# Fitting an antibody to an XRE family regulator

How does one antibody accommodate charged side chains, nonpolar patches and exposed backbone, all within a single site? That was the problem posed by our target, an XRE family transcriptional regulator from Actinomadura. Covering nonpolar surface is generally favorable, but every polar group covered along with it gives up water and needs a new partner.

Here is the target, which may be one domain of the protein: MPCIFLLKFRRVARMASRITHGPAIKAIRKALGIRQDALAQQVGISKSYLSRIENAVEVPELNATTKRLADRLGVPLDAITYPVPDAALLQESA

And here is the starting antibody Fv: VH: QVQLVQSGAEVKKPGSSVKVSCKASGGSFRVYPFSWVRQAPGQGLEWMGGINPIFDVINYAQKFQGRVTITADESTSTAYMELSSLRSEDTAVYYCARAGLGSPVLVFWGQGTLVTVSS VL: DIQMTQSPSSLSASVGDRVTITCRASQSIESFLNWYQQKPGKAPKLLIYAASKLQSGVPSRFSGSGSGTDFTLTISSLQPEDFATYYCQQDFDKTRTFGQGTKVEIK

Predicted starting complex, target first:
């Protein structure tokens, strides 16, 4: 029972994912008075990529850049991420 | 597996409005962006606007700003495009298209809806 | 708004020909450029995304290249099913501008 439960729990945990909440990043950055190009430079991405994230043109999964953004903005990671059900991710296979 | 089924053809008079629906099946609705693209007879593709339902982010092409309204209903897995103040030059096939997760790239397309505007 | 200009507007070619279509953006769009194929009475079909990445299920005779402002779609050996209209589209910014299209006709 414990091993089966651990495997089931690990599968559920690994399939659960979060996406980058670009609109939240934009709102927090603007509230802090941080220029978009300055934030992009500080986290090691192009201004154009940050702009695409902030405007939800791209919606990356949680990644190292998302973590650097949270750190630079001084917010918890959950403030700039959004949970996505694993079933939705599985239906993208093609 | 993913299918986008659009509402049927419509004939409209100038000055009226049309609302075209796009029902998604075979996948989760909320996490995917949708776009509306039209094509007048013998003409090219024209992007009208799109919606990202997870964040309620809506963008319109400048040409259609003020005449187009794009919405989504998660409970019925249906996206909508409403075009008001119709003119004869709005006669076109209207397509809905869906992107993949996290991507702006339009991979899945509906069958198209012919809207004819004539007096 | 970012303007997308395709060249040529139309072309005639024979089966087996190498076909090249170009697309120019009015400003840099980096590599955020897609190519679509459309046959009469049908919805567009995605061929290439991110300038050069082949969509699943698309024959390898299709390829894309370019970055910045100048992009090319190439069909290495034209097949009968490739007679269609081809569109580029930028998805760099909030607007998703299409080129005016290139019609590929049988010679």

Every structure and binding outcome here was predicted by computer, and none was measured in an assay. A script made each candidate by changing the best design so far, which I'll call the parent sequence. Antibody residues are labelled heavy or light, and all others belong to the target. Numbering runs sequentially along each chain.

## The base of heavy CDR3 and light CDR1

Let's begin with heavy R98W. The arginine, at the base of heavy CDR3, formed a salt bridge with target E92. This candidate underperformed the starting design in silico. Tryptophan found no steady partner, heavy L101 lost its packing and backbone hydrogen bond with E92, and heavy F55 came away from A56. The positive charge probably helped hold the target's glutamate against the loop.

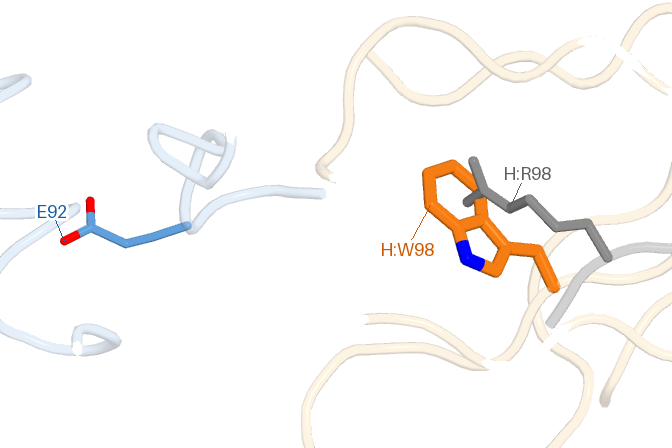
Heavy R98W near target E92, with the old side chain in gray, the new one in orange and the target in blue. Here and below, any dashes link polar atoms that lie close in one sampled model; the discussion ignores those that don't recur across predictions.

Light S31K replaced a CDR1 serine that had no lasting contact with the target. Predicted affinity was higher, and this became the parent sequence. The lysine made no lasting contact either, so the contacts don't explain the gain.

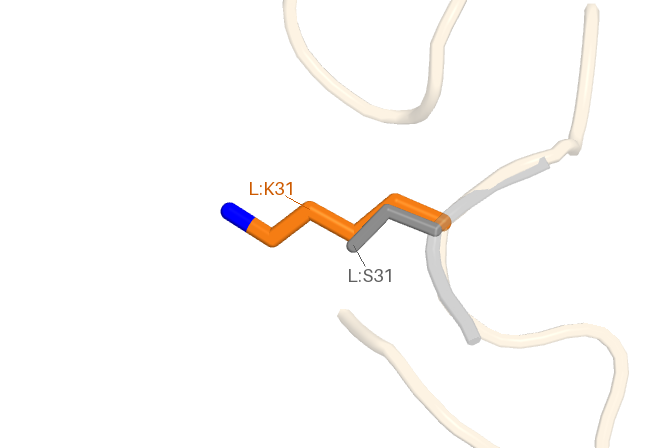
Light S31K, with no target residue close enough to be drawn.

## The heavy-chain loops

Heavy L101F/G102P changed two neighbors in CDR3. The leucine rested against target L89 and E92, while the glycine shared a backbone hydrogen bond with V59. The pair was predicted to be harmful and was dropped. Phenylalanine lay against I19 and E61 instead, and proline only grazed E58, V59 and P60. Proline has no amide hydrogen and restricts the backbone, which could explain the missing bond, though either change might have caused the decline.

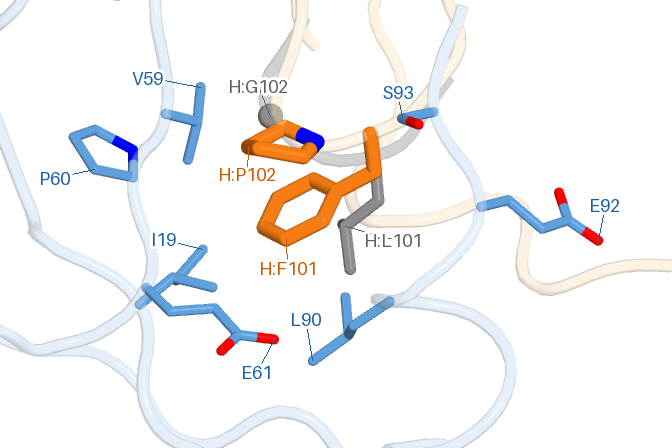
Heavy L101F/G102P with target I19, V59, P60, E61, L90, E92 and S93.

In CDR2 came heavy F55V/V57I. The phenylalanine spread across target H21, P23, A56 and V59, whereas the original valine just brushed P23, N55 and A56. By the model, this candidate was far less likely to bind. Heavy V55 reached only H21 and P23, and the bond from heavy G102 to V59 disappeared. Heavy I57 settled against P23 and N55, but neither that nor new contacts elsewhere compensated. Losing the broad ring is a plausible cause, although the changes weren't separated.

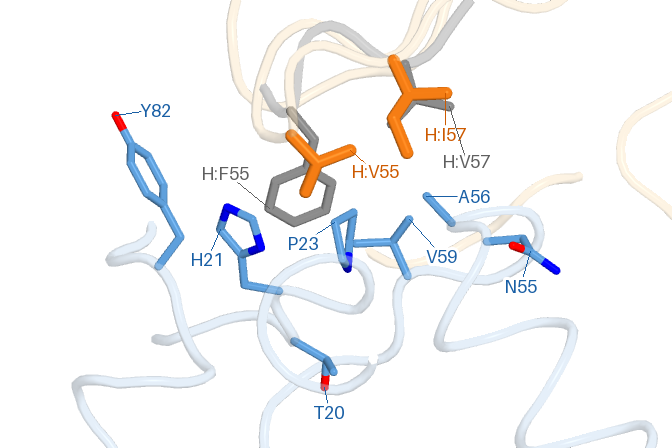
Heavy F55V/V57I with target T20, H21, P23, N55, A56, V59 and Y82.

Heavy S28Q/S103A replaced two serines, one in CDR1 against target A88 and one in CDR3 that skimmed target V57. Predicted affinity was much lower. Glutamine touched P85 instead of A88, and alanine had no steady contact. Perhaps the long polar side chain fitted poorly, or CDR3 missed its hydroxyl, but such modest contact shifts hardly explain so large a loss.

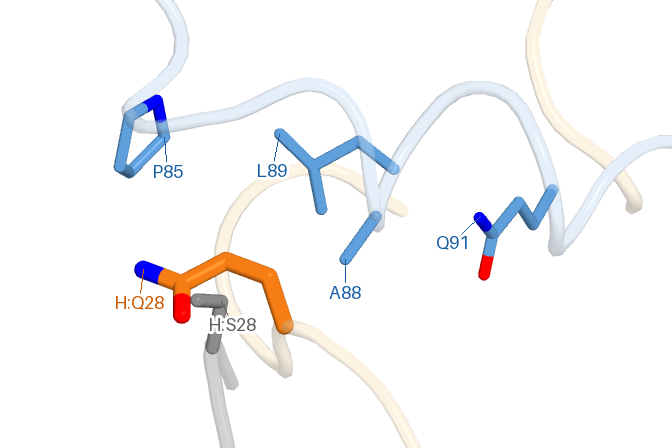
Heavy S28Q with target P85, A88, L89 and Q91.

Now consider heavy F55Y/G102A. It added a hydroxyl to the ring covering target H21, P23, A56 and V59, and a methyl to the glycine bonded to V59. The candidate underperformed badly in silico. Tyrosine kept that packing and even gained a hydrogen bond to the backbone of T20, while alanine met P60 and lost the V59 bond. My suspicion falls on the alanine, though burying the tyrosine hydroxyl could also have been costly.

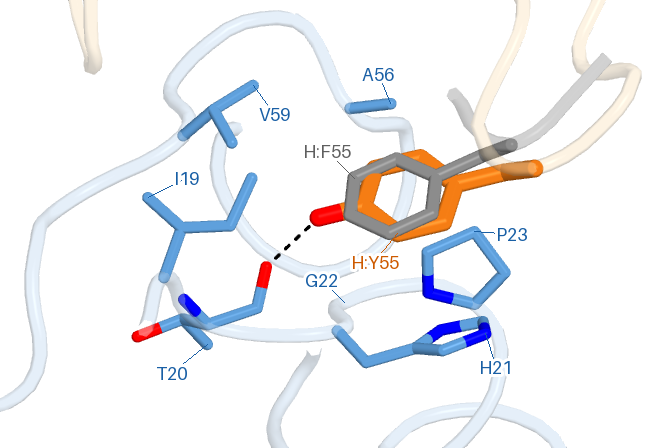
Heavy F55Y with target I19, T20, H21, G22, P23, A56 and V59.

## Light CDR3 and the helix bearing target S48 and R52

Light F92Q changed a residue whose side chain leaned on target S48 and whose backbone hydrogen-bonded to R52. The model made this candidate less likely to bind. Glutamine preserved the backbone bond and formed a hydrogen bond to S48, and light D91 gained a salt bridge with R52. Because polar contacts compete with water, they may have been worth less than the aromatic packing they replaced.

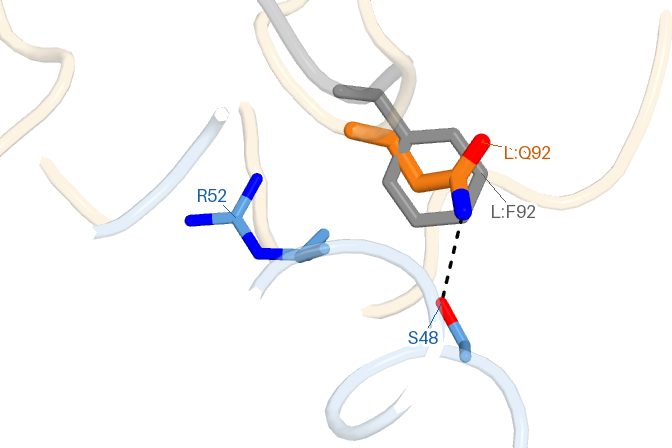
Light F92Q beside target S48 and R52.

What about light F92D, which put a negative charge in place of that same ring beside S48 and R52? It was predicted to be harmful. Aspartate produced the same hydrogen bonds as glutamine, and the light D91 salt bridge appeared again, while light E30 lost its bond to S48. Together, these candidates suggested that the position preferred a nonpolar surface, even next to a serine and an arginine. The phenylalanine stayed.

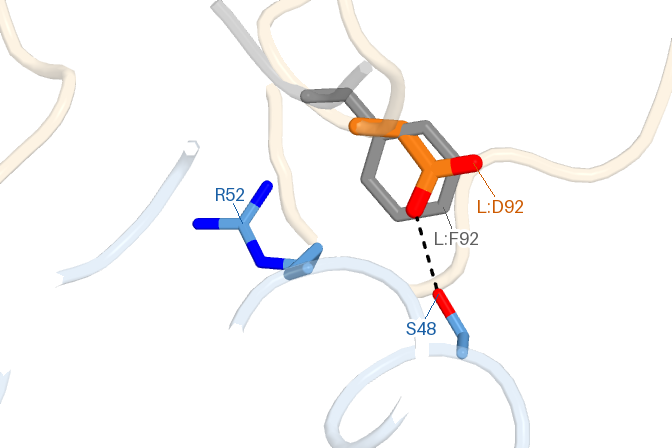
Light F92D beside target S48 and R52.

## The heavy chain between the target's C-terminal helix and V59 loop

Heavy Y32P replaced a CDR1 tyrosine that hydrogen-bonded to the backbone of target A88 and lay against E92. Predicted affinity fell sharply. Proline held no steady contact, and both the heavy R98 salt bridge and the heavy G102 backbone bond were lost. New packing appeared on I19 and A56, so the heavy chain may have shifted once the tyrosine no longer held the helix.

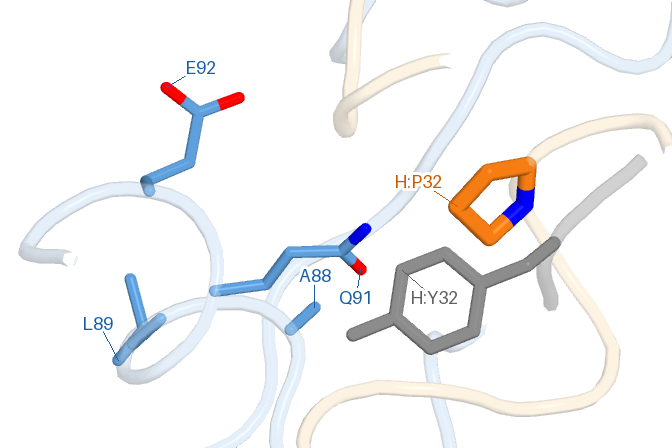
Heavy Y32P with target A88, L89, Q91 and E92.

Heavy S28V/I54V altered the serine against target A88 and a CDR2 isoleucine against Y82. This candidate outperformed the parent sequence in silico, and both changes were carried forward. Heavy V28 covered P85 and A87 as well as A88, while heavy V54 still reached Y82. A compact nonpolar side chain seems well suited to a patch of proline and alanine, but I can't assign the gain to either valine alone.

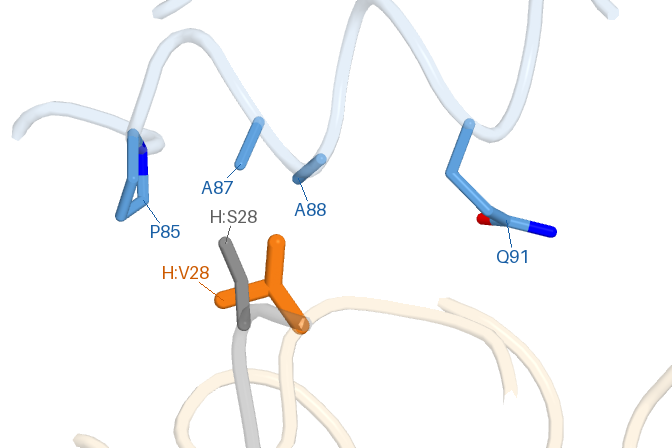
Heavy S28V with target P85, A87, A88 and Q91.

Heavy F55G removed a ring that now spanned target I19, H21, P23, A56, V59 and Y82. The change was predicted to be very harmful. Glycine scarcely reached H21. Although heavy R30 and V31 picked up packing on Y82, heavy CDR3 lost its contacts with target V57 and V59. With this position changed alone, we can infer that the ring both filled a broad patch and supported the neighboring loop.

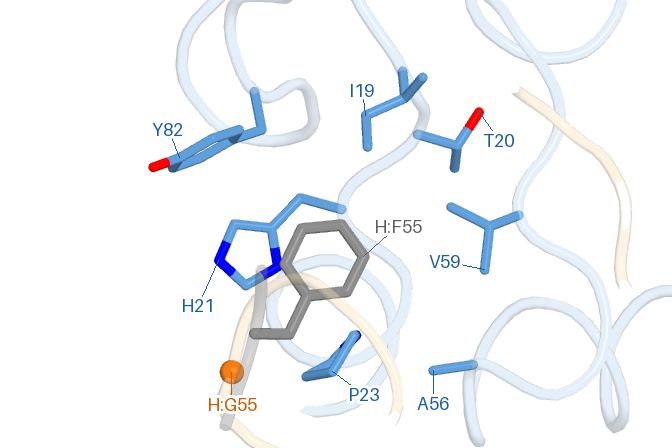
Heavy F55G with target I19, T20, H21, P23, A56, V59 and Y82.

Next was heavy G102D, at the glycine whose backbone paired with that of target V59. Binding became far less likely, by the model. Aspartate traded that bond for one to the backbone of E61, bringing two negative charges close together. Repulsion probably contributed. Still, the V59 bond had also vanished in the proline and alanine candidates, which pointed to a backbone arrangement best suited to glycine.

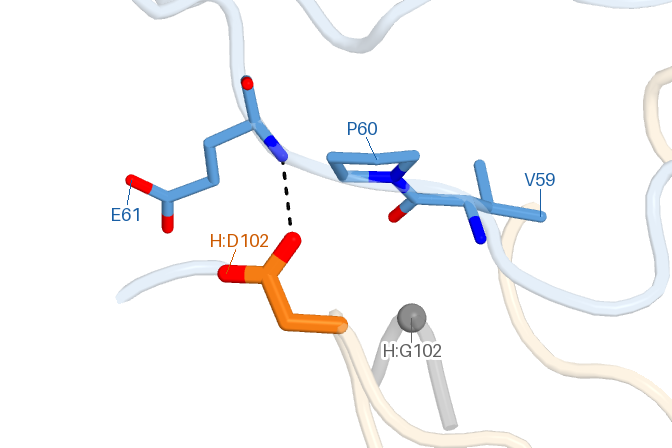
Heavy G102D with target V59, P60 and E61.

## Heavy CDR1 and CDR2 alongside the light-chain loops

One candidate combined heavy V28S with light K94L. The valine covered target P85, A87 and A88, and the lysine lay against N55, near the similarly charged K26. Predicted affinity was far lower. Serine retained only A88, and leucine moved onto target V57. Heavy P104 shifted from that valine to E58, and the heavy G102 bond was lost. Any relief of charge repulsion was apparently outweighed, whether by reduced CDR1 packing, a displaced heavy CDR3 or both.

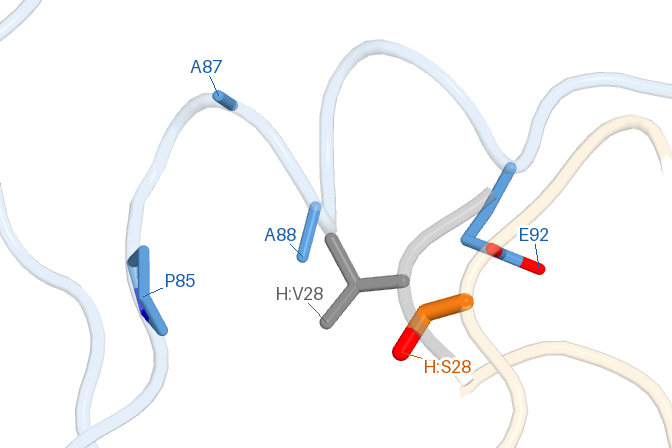
Heavy V28S with target P85, A87, A88 and E92.

Heavy V28A, on its own, shortened the valine lying on P85, A87 and A88. It was predicted to be harmless, with no clear benefit, so the parent sequence kept valine. Alanine reached the same residues. Elsewhere, contacts formed with Q91 and P85, and heavy F55 left Y82. A methyl group was apparently enough for this patch.

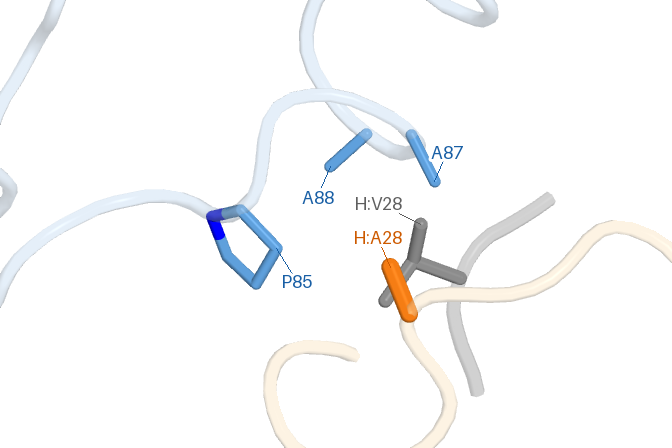
Heavy V28A with target P85, A87 and A88.

Heavy N52L changed a CDR2 asparagine that made only glancing contact with target A56 and V59. By the model, the candidate was more likely to bind, and it became the parent sequence. Leucine's contact was just as faint, while light F92 gained packing on R52 and heavy F55 lost A56. Removing a polar amide near nonpolar residues may have lowered the cost of shedding water, but the direct contacts don't settle it.

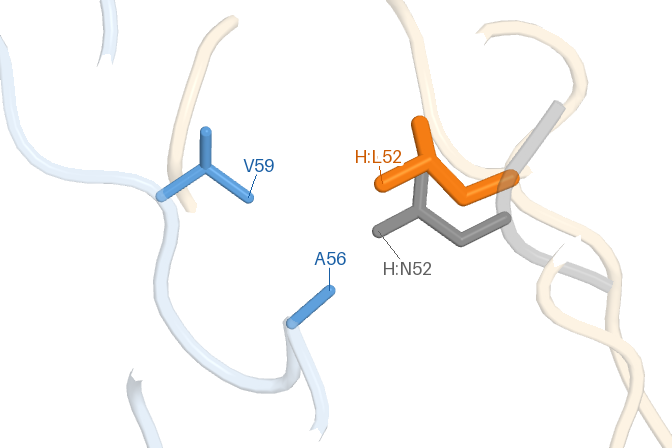
Heavy N52L near target A56 and V59.

Heavy L52V then came with light R96N. The leucine skimmed target A56 and V59, and the light CDR3 arginine skimmed target V57. In silico, the pair underperformed by a wide margin. Valine brushed only A56, and asparagine had no steady partner. Light F92 also lost its packing on R52, and light K94 came off N55. One or both of the replaced residues may have mattered by supporting the surrounding loops.

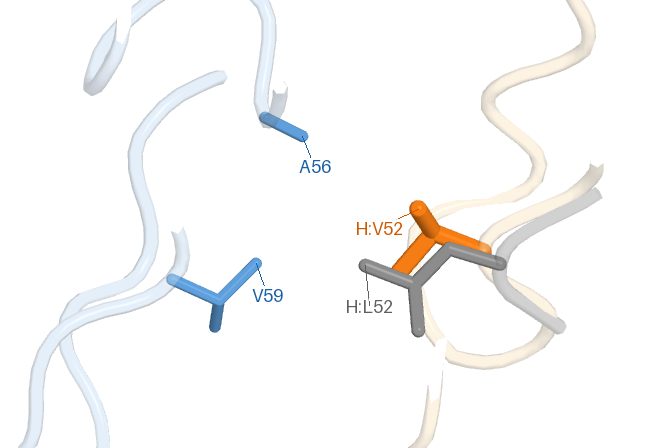
Heavy L52V near target A56 and V59.

Heavy V28A/R30S changed the valine, now on target P85 and A88, and an arginine hydrogen-bonded to Y82. Predicted affinity was about the same, and the parent sequence was retained. Alanine covered P85, A87 and A88, heavy V31 gained P85, and serine made no lasting contact. The arginine's hydrogen bond therefore looked dispensable, at least in this combination.

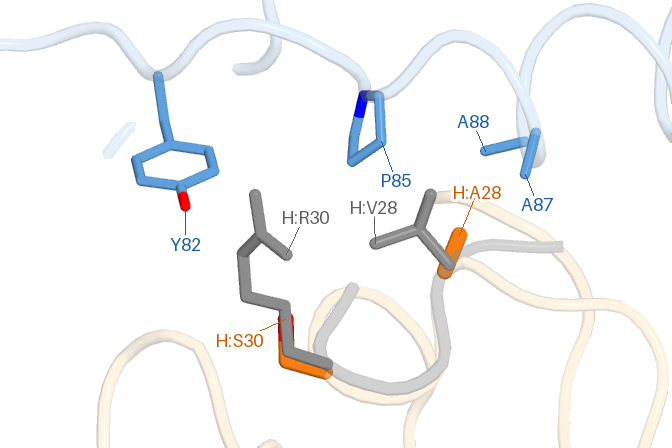
Heavy V28A/R30S with target Y82, P85, A87 and A88.

Light F32L replaced a CDR1 ring that lay against target R52. This was predicted to be strongly harmful. Leucine still touched R52, and light E30 gained a salt bridge to it, but the arginine lost its hydrogen bonds to the backbones of light D91 and light F92. Heavy P104 also left target V57. An aromatic face can attract and orient arginine's flat, charged end, and the ring probably held it in position for those bonds.

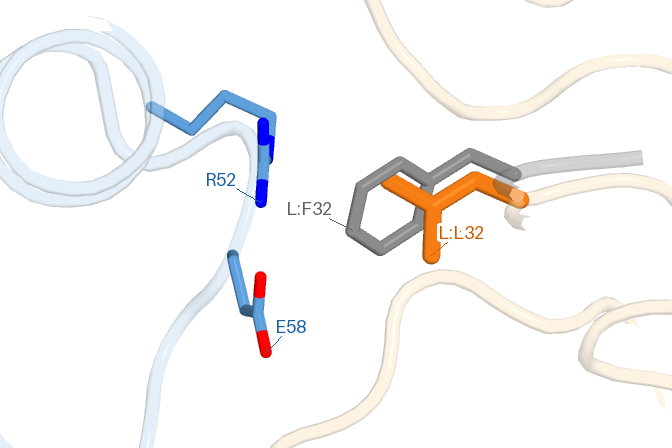
Light F32L with target R52 and E58.

## The whole interface

The best design carried light S31K and heavy S28V/N52L/I54V. Its predicted affinity was far higher than that of the starting design, and its interface was modelled with confidence.

Here is its sequence: VH: QVQLVQSGAEVKKPGSSVKVSCKASGGVFRVYPFSWVRQAPGQGLEWMGGILPVFDVINYAQKFQGRVTITADESTSTAYMELSSLRSEDTAVYYCARAGLGSPVLVFWGQGTLVTVSS VL: DIQMTQSPSSLSASVGDRVTITCRASQSIEKFLNWYQQKPGKAPKLLIYAASKLQSGVPSRFSGSGSGTDFTLTISSLQPEDFATYYCQQDFDKTRTFGQGTKVEIK

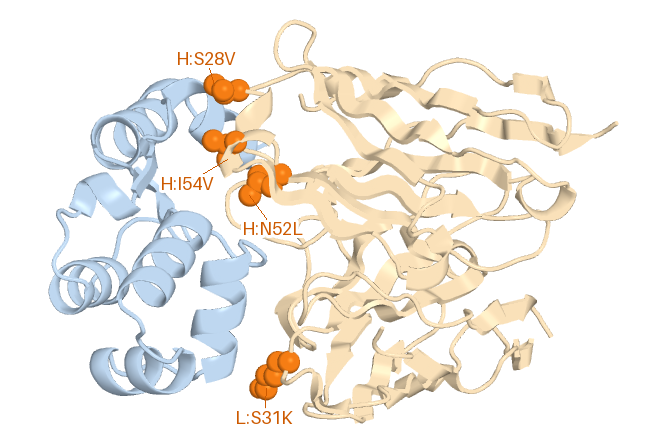
The final complex, with the target in pale blue, the antibody in pale orange and the side chains that differ from the start as orange spheres.

So what did this target want from a binder? The predictions favored aromatic side chains at several places: heavy F55 across the patch around target H21, P23 and V59, heavy Y32 against the C-terminal helix, and light F32 and light F92 around R52 and S48. They favored glycine at heavy 102, with its backbone bonded to V59. They also preferred arginine to tryptophan at heavy 98, although its salt bridge to E92 was not among the final contacts.

Around those positions, the predictions supported a small nonpolar residue, valine or alanine, at heavy 28. Leucine at heavy 52 and lysine at light 31 were favored despite making little or no direct contact.

What the predictions argued against was shrinking the aromatic residues, adding a side chain at heavy 102, especially an acidic one near target E61, and trading the ring at light 92 for a polar group. A new hydrogen bond or salt bridge often came with lower predicted affinity, so the approach they favored was to preserve the aromatic packing and backbone hydrogen bonds, and to adjust the residues around them.